The binder is an antibody Fv that covers one face of a bacterial nucleotidyltransferase domain-containing protein: a helix near the N-terminus, the loop before it, and the end of the chain, where a short helix leads into a strand and a terminal tyrosine.

Target: MILKNLDPELINEIVQRLVNALKPEKIYLFGSHAYGQPNDDSDVDLLIVVEDTDIPNRKKADDGYHALSGLLLPAEIKVVKQAEFDKRSKWLNSIERVVSEKGKTLYVRYG

Starting design, heavy and light chains: VH: QVQLVQSGAEVKKPGSSVKVSCKASGYTFKYFDMNWVRQAPGQGLEWMGRVITGTDDTDYAEKFKKRVTITADKSTSTAYMELSSLRSEDTAVYYCARLNFYYQAFDYWGQGTLVTVSS VL: EIVLTQSPDFQSVTPKEKVTITCSANSAVEELYWYQQKPDQSPKLWVHGTSTLESGVPSRFSGSGSGTDFTLTINSLEAEDAATYYCHHNGDYPVTFGGGTKVEIK

Computed backbone of the complex, before any changes:
């Protein structure tokens, strides 16, 4: 799968901003930009795995959207805790399963 | 046009240190991780570590963790790799390589820096 | 640590014949990458995403595979294809490369 419609500078900027803001365990690209035929109107769909904390996923997602402020692109961010991702990726009918099987890994924290 | 230009070849004595530079141009330096890979004469490629240029966080291969320091200077768009306590088996060509997060691959490499460790 | 095992280490092949290089991982990887390196040169990204040829790579090259088993094929070897080929993954750390496959013209 080739991401022909995304500027390499833009996708790398997105990753660096999200890493700085969220300190994620992993960032996945999914949807049409990962395994479809994207167009100019396609959202950039990101699933972000974060370490287990008491901070709500929605709060982390808001932090992610704030980190991408000023970029002129339609983005959708979903944040999930590591334990929830590990559990739900084994379900037949979850976005976590689809992402684990078809998503494109953009970032992995070492250690 | 992306370019990674490394500092020149060095001859070092055992026990000393070497610091290799990698000057980047043609792209926004802080958006791409910089990696260091070495190649001993007649041998394969060996990943040493990386710096995440946006955060300055580093990850090192276990083999090098106690001897390597990788840094980035965003103001000069230059990455550095310093290897200490040099031994003869550290004789190698040292490459910097830019990670493209989308491809998950090293899409541009420096020209390489030969470091020769001999007494 | 993901270990990539390339086979063979070395091939000497008659021009126009097929070259097959394999790369086997000790655990599944999402995608595999291939680099071409000529003597005294830096490696060049040759194939990304398992099967996508980089710009300027001749169509006689093809990459395939999934899970733990991957292949780089040169369907009809040309003189300029003599080089060492490395497989690589970047889905987990440490980043590792295969040991390389040196291809020569017989």
């Amino acid at each position: 799968m080739i991401l022909k419609n995304l500027d390499p500078e833009l996708i790398n900027e997105i990753v660096q901003r999200l890493v700085n803001a969220l300190k994620p365990e992993k960032i996945y690209l999914f949807g049409s930009h990962a395994y479809g035929q994207p167009n100019d109107d396609s959202d950039v769909d990101l699933l972000i795995v974060v370490e287990d904390t008491d901070i709500p996923n929605r709060k982390k997602a808001d932090d992610g959207y704030h980190a991408l402020s000023g970029l002129l692109l339609p983005a959708e961010i979903k944040v999930v805790k590591q334990a929830e991702f590990d559990k739900r990726s084994k379900w037949l009918n979850s976005i976590e399963r689809v992402v684990s099987e078809k998503g494109k890994t953009l970032y992995v924290r070492y250690g | 046009q992306v370019q990674l230009v490394q500092s020149g070849a060095e001859v070092k004595k055992p026990g000393s240190s070497v610091k290799v530079s990698c000057k980047a141009s043609g792209y926004t330096f802080k958006y791409f991780d910089m990696n260091w890979v070495r190649q001993a004469p007649g041998q394969g490629l060996e990943w040493m570590g990386r710096v995440i240029t946006g955060t300055d966080d580093t990850d090192y291969a276990e083999k090098f963790k106690k001897r390597v320091t990788i840094t980035a200077d965003k103001s000069t768009s230059t990455a550095y790799m310093e290897l200490s306590s040099l031994r003869s088996e550290d004789t190698a060509v040292y490459y910097c390589a830019r990670l493209n997060f989308y491809y998950q691959a090293f899409d541009y490499w420096g020209q390489g820096t030969l470091v020769t460790v001999s007494s | 640590e993901i270990v990539l095992t390339q086979s063979p280490d070395f091939q000497s092949v008659t021009p126009k014949e097929k070259v097959t290089i394999t790369c086997s991982a000790n655990s599944a990887v999402e995608e595999l990458y291939w680099y071409q390196q000529k003597p005294d040169q830096s490696p060049k990204l040759w194939v990304h995403g398992t099967s996508t040829l980089e710009s300027g790579v001749p169509s006689r090259f093809s990459g395939s595979g999934s899970g733990t088993d991957f292949t780089l094929t040169i369907n009809s070897l040309e003189a300029e294809d003599a080089a060492t080929y490395y497989c690589h993954h970047n889905g987990d750390y440490p980043v590792t490369f295969g040991g390389g496959t040196k291809v020569e013209i017989k």

Nothing here has been tested at the bench; the structures and every effect on binding are model predictions. Residues are numbered sequentially along each chain. The heavy chain lies across the target helix Pro8–Asn20 and the strand Lys104–Val108, while the light chain sits near the strand's start and Tyr110. Each mutant is compared with the incumbent, the best design so far.

The first mutant carries heavy p.Tyr27Lys, at the start of CDR-H1. Tyr27 makes only marginal contact with target Glu9. With heavy p.Tyr27Lys, binding is predicted to weaken, so the incumbent stays. Lys27 finds no lasting target contact, and neighbouring heavy Thr28 loses its hydrogen bonds to Glu9. A new salt bridge from heavy Arg98 to Glu9 doesn't make up for this. Tyr27 probably matters more as support for the loop than as a contact.

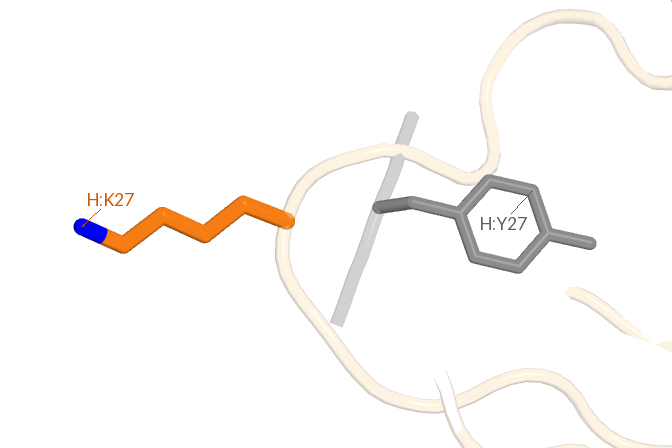
Heavy p.Tyr27Lys, with the old side chain in gray and the new one in orange; no target residue, which would be blue, is close enough to be drawn. Only one of the repeated predictions is pictured each time, with dashes for its possible hydrogen bonds; the text follows the consensus of the predictions, so the two can differ.

The next mutant carries light p.Glu30Lys, in CDR-L1. Glu30 hydrogen-bonds to target Thr105, through both its side chain and its backbone. Introduce light p.Glu30Lys and what you get is a predicted improvement in binding; Lys30 joins the incumbent. Its side chain now hydrogen-bonds to the backbone of target Ser100 and Gly103. The likely reason is reach: lysine is longer, and it also removes a negative charge from the binder.

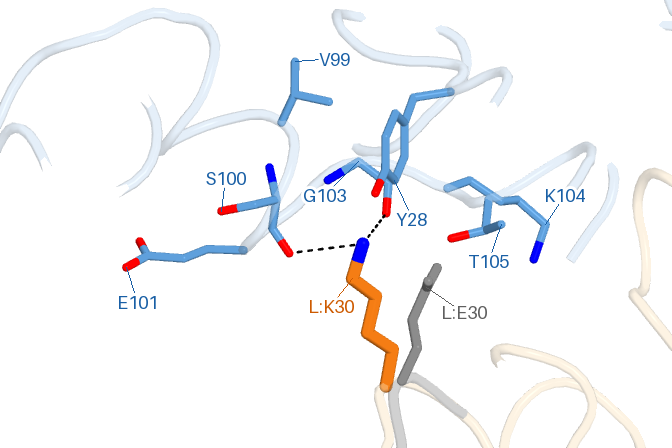
Light p.Glu30Lys beside target Ser100, Gly103, Lys104 and Thr105.

Heavy p.Phe32Leu changes the middle of CDR-H1, where Phe32 lies against target Glu9 and Asn12. Logged outcome for this substitution: binder likely much looser than the incumbent, which stays. Leu32 keeps only Asn12. Heavy Thr28 loses its bonds to Glu9, and heavy Asp33 loses its bond to Gln16. The smaller, non-aromatic side chain probably covers too little of the helix in this background.

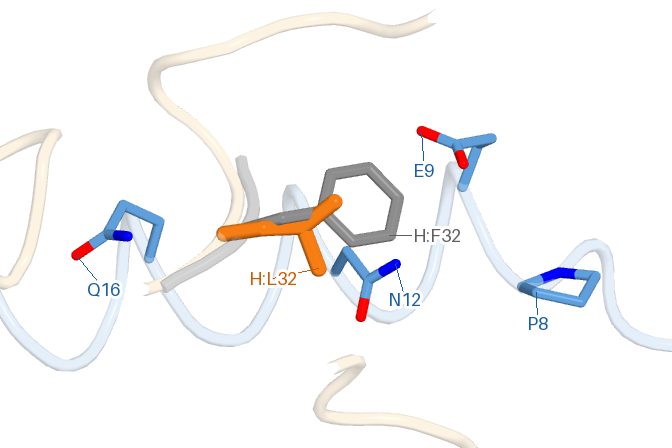
Heavy p.Phe32Leu over target Pro8, Glu9, Asn12 and Gln16.

Heavy p.Phe32Asn alters the same residue, again replacing the ring that covers Glu9 and Asn12. With this substitution, the overall complex is predicted to be far more loosely bound, and the incumbent stays. Asn32 gains a hydrogen bond to target Asn12, and heavy Arg98 forms a salt bridge with Glu9, but the Thr28 and Asp33 bonds are lost. A small polar group seems a poor substitute for aromatic bulk here.

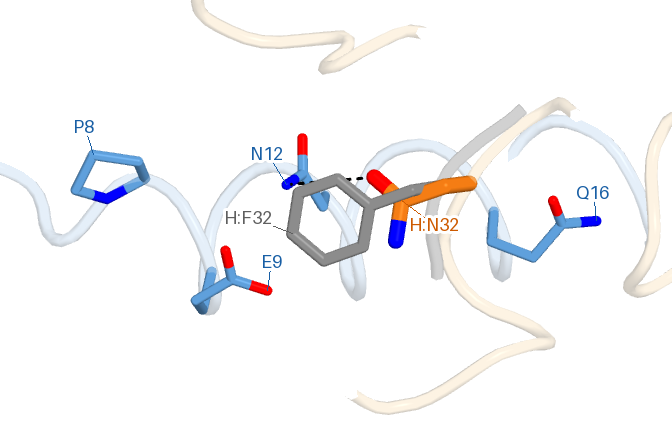
Heavy p.Phe32Asn over target Pro8, Glu9, Asn12 and Gln16.

Heavy p.Phe101His falls in CDR-H3, between the target's helix and strand. Phe101 contacts Asn12, Val15, Gln16 and Leu106, and its backbone hydrogen-bonds to Asn12. It seems that the p.Phe101His variant binds the target more strongly than the incumbent, on the model's prediction, so His101 is carried forward. It keeps the backbone bond and the contacts with Asn12 and Val15, and its side chain gains a hydrogen bond to the backbone of Leu106. Some neighbouring contacts with Gln16 and Tyr110 disappear. Histidine probably suits the site because it is both aromatic and polar.

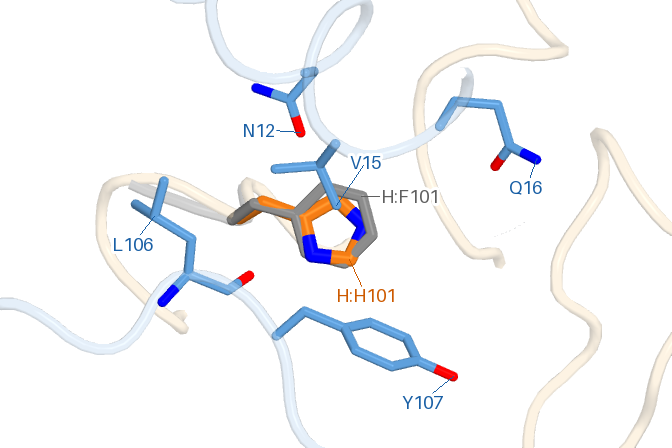
Heavy p.Phe101His between target Asn12, Val15, Gln16, Leu106 and Tyr107.

Heavy p.His101Leu revisits that residue, which now has the backbone bond to Asn12, the side-chain bond to the backbone of Leu106, and contacts with Asn12 and Val15. With heavy p.His101Leu, binding is predicted to weaken greatly; His101 stays. Leu101 still rests against Asn12, Val15 and Leu106 but makes neither hydrogen bond, and heavy Asn100 also loses its bond to Asn12. Leucine's side chain can't hydrogen-bond, which likely explains part of the loss.

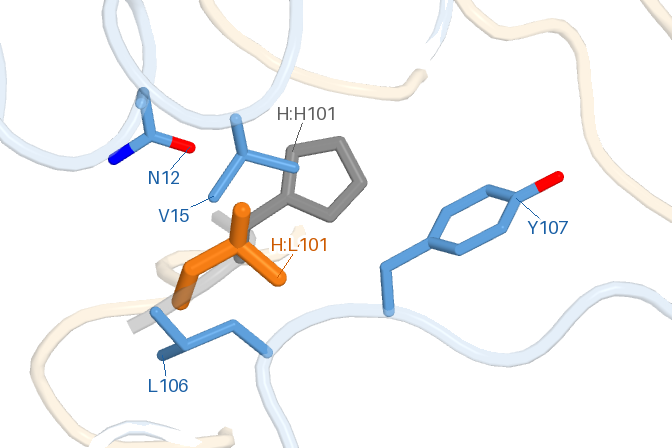
Heavy p.His101Leu beside target Asn12, Val15, Leu106 and Tyr107.

Heavy p.Gln104Phe sits further along CDR-H3. Gln104 touches target Thr105, and its side chain hydrogen-bonds to the backbone of Leu106. Introduce heavy p.Gln104Phe and what you get is a predicted improvement in binding; Phe104 joins light Lys30 and heavy His101 in the incumbent. The ring spreads over Thr105, Leu106, Tyr107 and Val108. Asp33 and His101 now hydrogen-bond to Gln16, although light Glu31 loses its salt bridge with Lys104. Broad hydrophobic cover of the strand probably outweighs the lost polar bond.

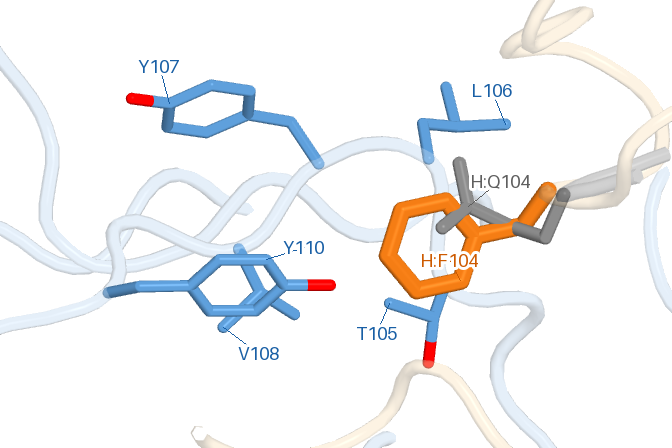
Heavy p.Gln104Phe along target Thr105, Leu106, Tyr107, Val108 and Tyr110.

Heavy p.Tyr31Phe returns to CDR-H1. Tyr31 lies against target Asn12 and Glu13, with a side-chain hydrogen bond to Glu13 and a backbone one to Gln16. Logged outcome for this substitution: binder likely on par with the incumbent, which is kept. Phe31 retains the contacts with Asn12 and Glu13 but neither hydrogen bond. The tyrosine hydroxyl therefore seems to add little.

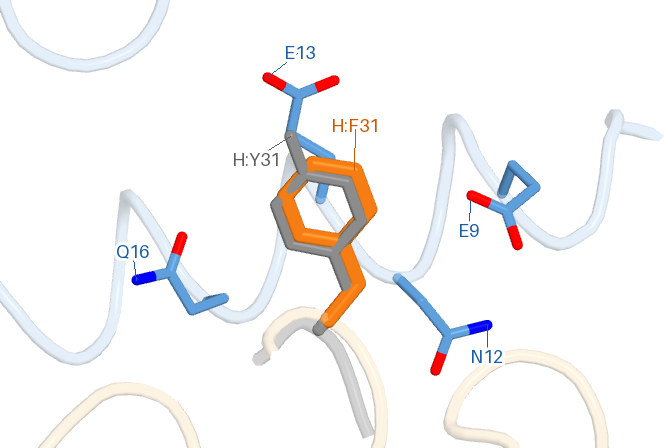
Heavy p.Tyr31Phe near target Glu9, Asn12, Glu13 and Gln16.

Heavy p.Gly54Tyr puts a large side chain at the tip of CDR-H2, where Gly54 only grazes target Gln16. With this substitution, the overall complex is predicted to be just as tightly bound, and the incumbent is kept. Tyr54 covers Gln16, Arg17 and Asn20, while heavy Ile52 loses its contact with Tyr107. The added surface may simply be offset by that loss.

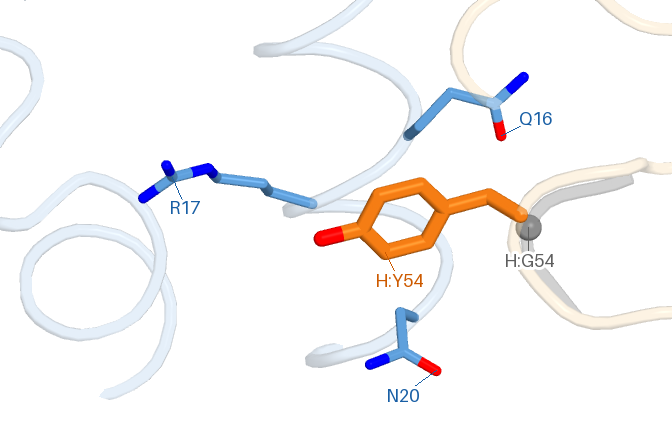
Heavy p.Gly54Tyr over target Gln16, Arg17 and Asn20.

Heavy p.Arg50Ser lies at the base of CDR-H2. The side chain of Arg50 hydrogen-bonds to the backbone of target Val108 and rests against Tyr110. It seems that the p.Arg50Ser variant binds the target far less strongly than the incumbent, as modelled, so Arg50 stays. Ser50 has only a slight contact with Tyr110, and bonds from heavy His101 to Gln16 and from light Glu31 to Thr105 are lost as well. Serine is probably too short to do arginine's work.

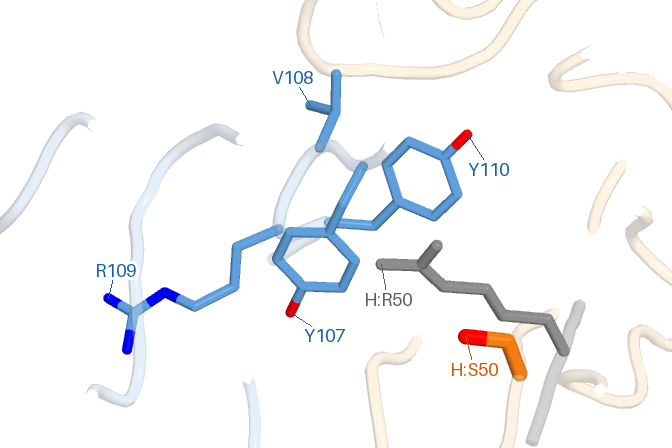
Heavy p.Arg50Ser by target Tyr107, Val108, Arg109 and Tyr110.

Heavy p.Tyr31Gln replaces the same tyrosine that contacts Asn12 and Glu13 and bonds to Glu13 and Gln16. With heavy p.Tyr31Gln, binding is predicted to hold steady, and the incumbent is kept. Gln31 reproduces all of those interactions, and heavy Lys30 adds a salt bridge with Glu13. Elsewhere, Ile52 loses Tyr107 and Tyr102 loses Lys104. A polar side chain without a ring appears adequate here.

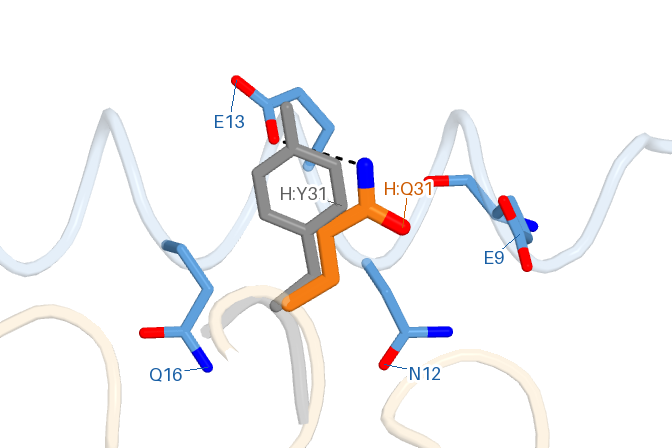
Heavy p.Tyr31Gln near target Glu9, Asn12, Glu13 and Gln16.

Heavy p.Tyr31Glu places an acid at that position, in place of the tyrosine's contacts with Asn12, Glu13 and Gln16. Introduce heavy p.Tyr31Glu and what you get is no predicted shift in binding; the incumbent is kept. Glu31 touches Asn12, Glu13 and Gln16 but brings its negative charge near Glu9 and Glu13, and heavy Thr28 and Phe32 lose their contacts with Glu9. These changes look unfavourable, so the contacts don't explain the level result.

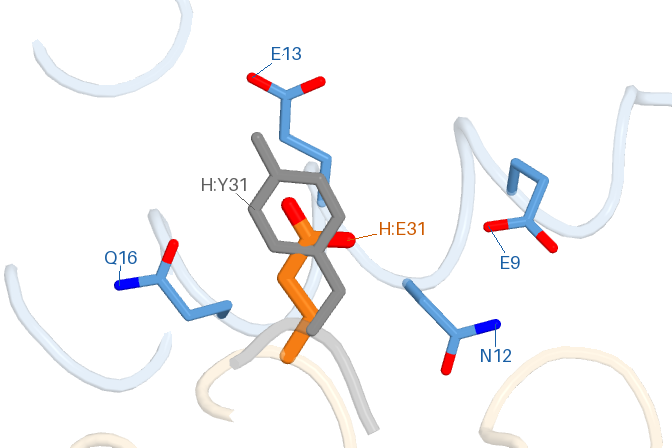
Heavy p.Tyr31Glu near target Glu9, Asn12, Glu13 and Gln16.

Heavy p.His101Asp tests an acid in CDR-H3. His101 contacts Asn12 and Val15 and hydrogen-bonds to Asn12, Gln16 and the backbone of Leu106. Logged outcome for this substitution: binder likely much looser than the incumbent, which stays. The model doesn't settle on a reliable placement for this mutant, so no new contacts can be read. A small, charged side chain without a ring probably fits poorly beside Val15 and Leu106.

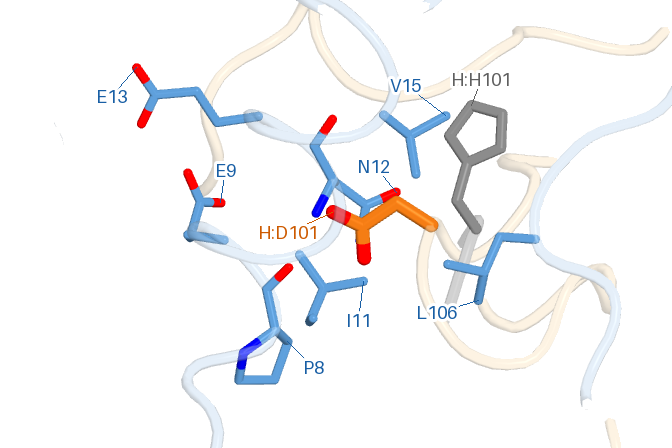
Heavy p.His101Asp, laid onto the earlier design's pose, with target Asn12, Val15 and Leu106 among the residues drawn.

Heavy p.Ile52Phe enlarges a CDR-H2 residue that rests against target Tyr107. With this substitution, the overall complex is predicted to be more loosely bound, and Ile52 stays. Phe52 turns up against Gln16 and Val19 on the helix instead, and His101 loses its bond to Gln16. The bulkier ring probably disturbs a snug arrangement.

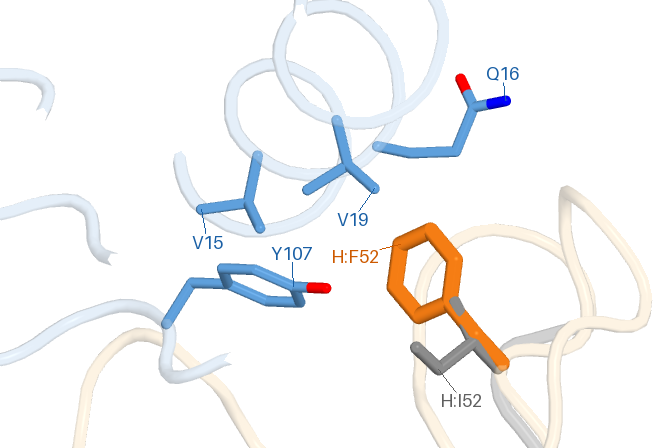
Heavy p.Ile52Phe between target Val15, Gln16, Val19 and Tyr107.

Heavy p.Phe32Leu appears again, now in a background with His101 and Phe104. Phe32 still covers Glu9 and Asn12. It seems that this variant binds the target about as strongly as the incumbent, by prediction, and Phe32 is kept. Leu32 again holds only Asn12, and Asp33 again loses Gln16, but Thr28 keeps its side-chain bond to Glu9. The newer CDR-H3 residues may cushion the change, though the contacts don't prove it.

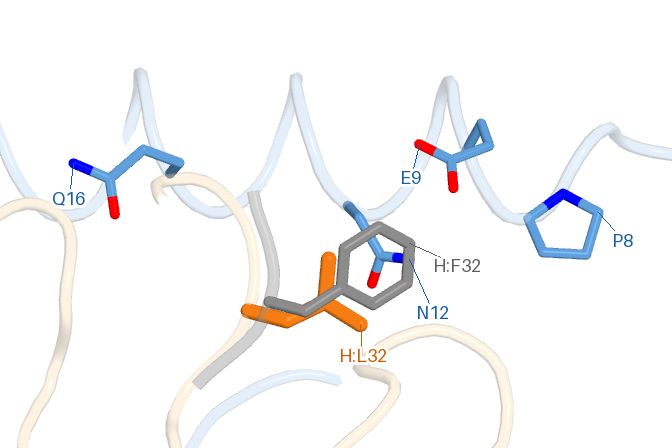
Heavy p.Phe32Leu, in the later background, over target Pro8, Glu9, Asn12 and Gln16.

Heavy p.Tyr27Glu goes back to the residue that only grazes Glu9. With heavy p.Tyr27Glu, binding is predicted to weaken, and the incumbent stays. Glu27 sits near the like-charged Glu9, Thr28 loses its bonds there, and Phe32 loses its contact. Arg98 gains a salt bridge with Glu9, without rescuing the mutant. Charge repulsion is a likely contributor.

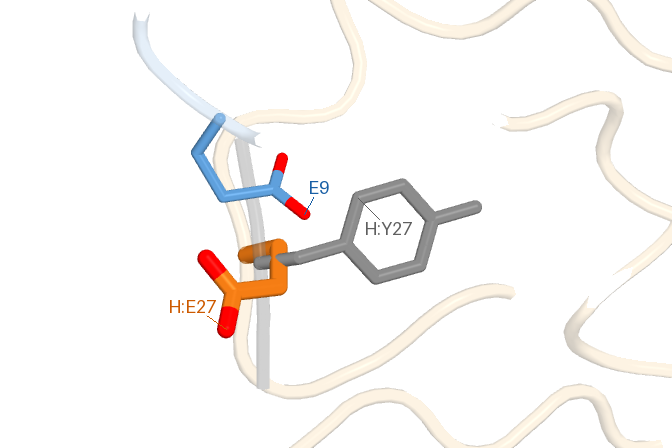
Heavy p.Tyr27Glu near target Glu9.

The overall best is therefore the incumbent with light p.Glu30Lys, heavy p.Phe101His and heavy p.Gln104Phe, predicted to bind far better than the starting design.

Final design: VH: QVQLVQSGAEVKKPGSSVKVSCKASGYTFKYFDMNWVRQAPGQGLEWMGRVITGTDDTDYAEKFKKRVTITADKSTSTAYMELSSLRSEDTAVYYCARLNHYYFAFDYWGQGTLVTVSS VL: EIVLTQSPDFQSVTPKEKVTITCSANSAVKELYWYQQKPDQSPKLWVHGTSTLESGVPSRFSGSGSGTDFTLTINSLEAEDAATYYCHHNGDYPVTFGGGTKVEIK

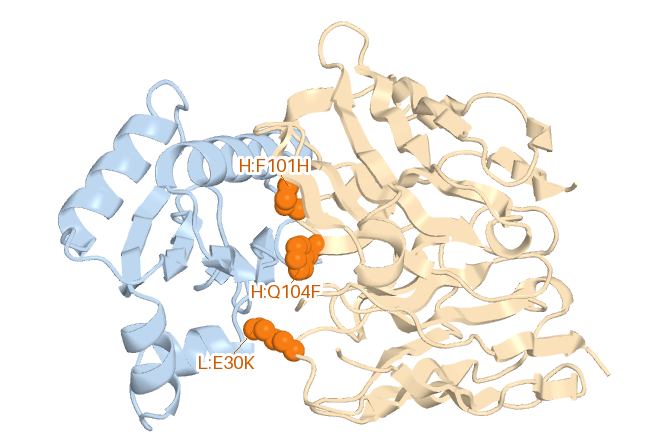
The whole final complex, with the target in pale blue, the binder in pale orange and the substituted side chains as orange spheres.

For this target, the predictions favor a heavy chain that grips both helix and strand. Position 101 carries much of that grip: histidine, aromatic and able to hydrogen-bond, is favored over phenylalanine, and leucine and aspartate are to be avoided. Position 104 favors a broad aromatic over glutamine, lying along Thr105–Val108. Position 50 wants a long side chain that reaches Val108 and Tyr110, as arginine does; serine costs a great deal. Position 52 favors compact isoleucine over phenylalanine.

On CDR-H1, tyrosine at 27 is favored over either charge tried, perhaps because it helps Thr28 meet Glu9. Phenylalanine is the safe choice at 32: asparagine fares badly in the one background tested, while leucine's cost depends on the rest of the design. Position 31 is tolerant, and filling position 54 brings no predicted gain. On the light chain, lysine at 30 is favored over glutamate, reaching the backbone around Ser100 and Gly103. Heavy Asn100 and Tyr102 and light Tyr93 also touch the target in the final model, but they were never varied, so their importance remains open.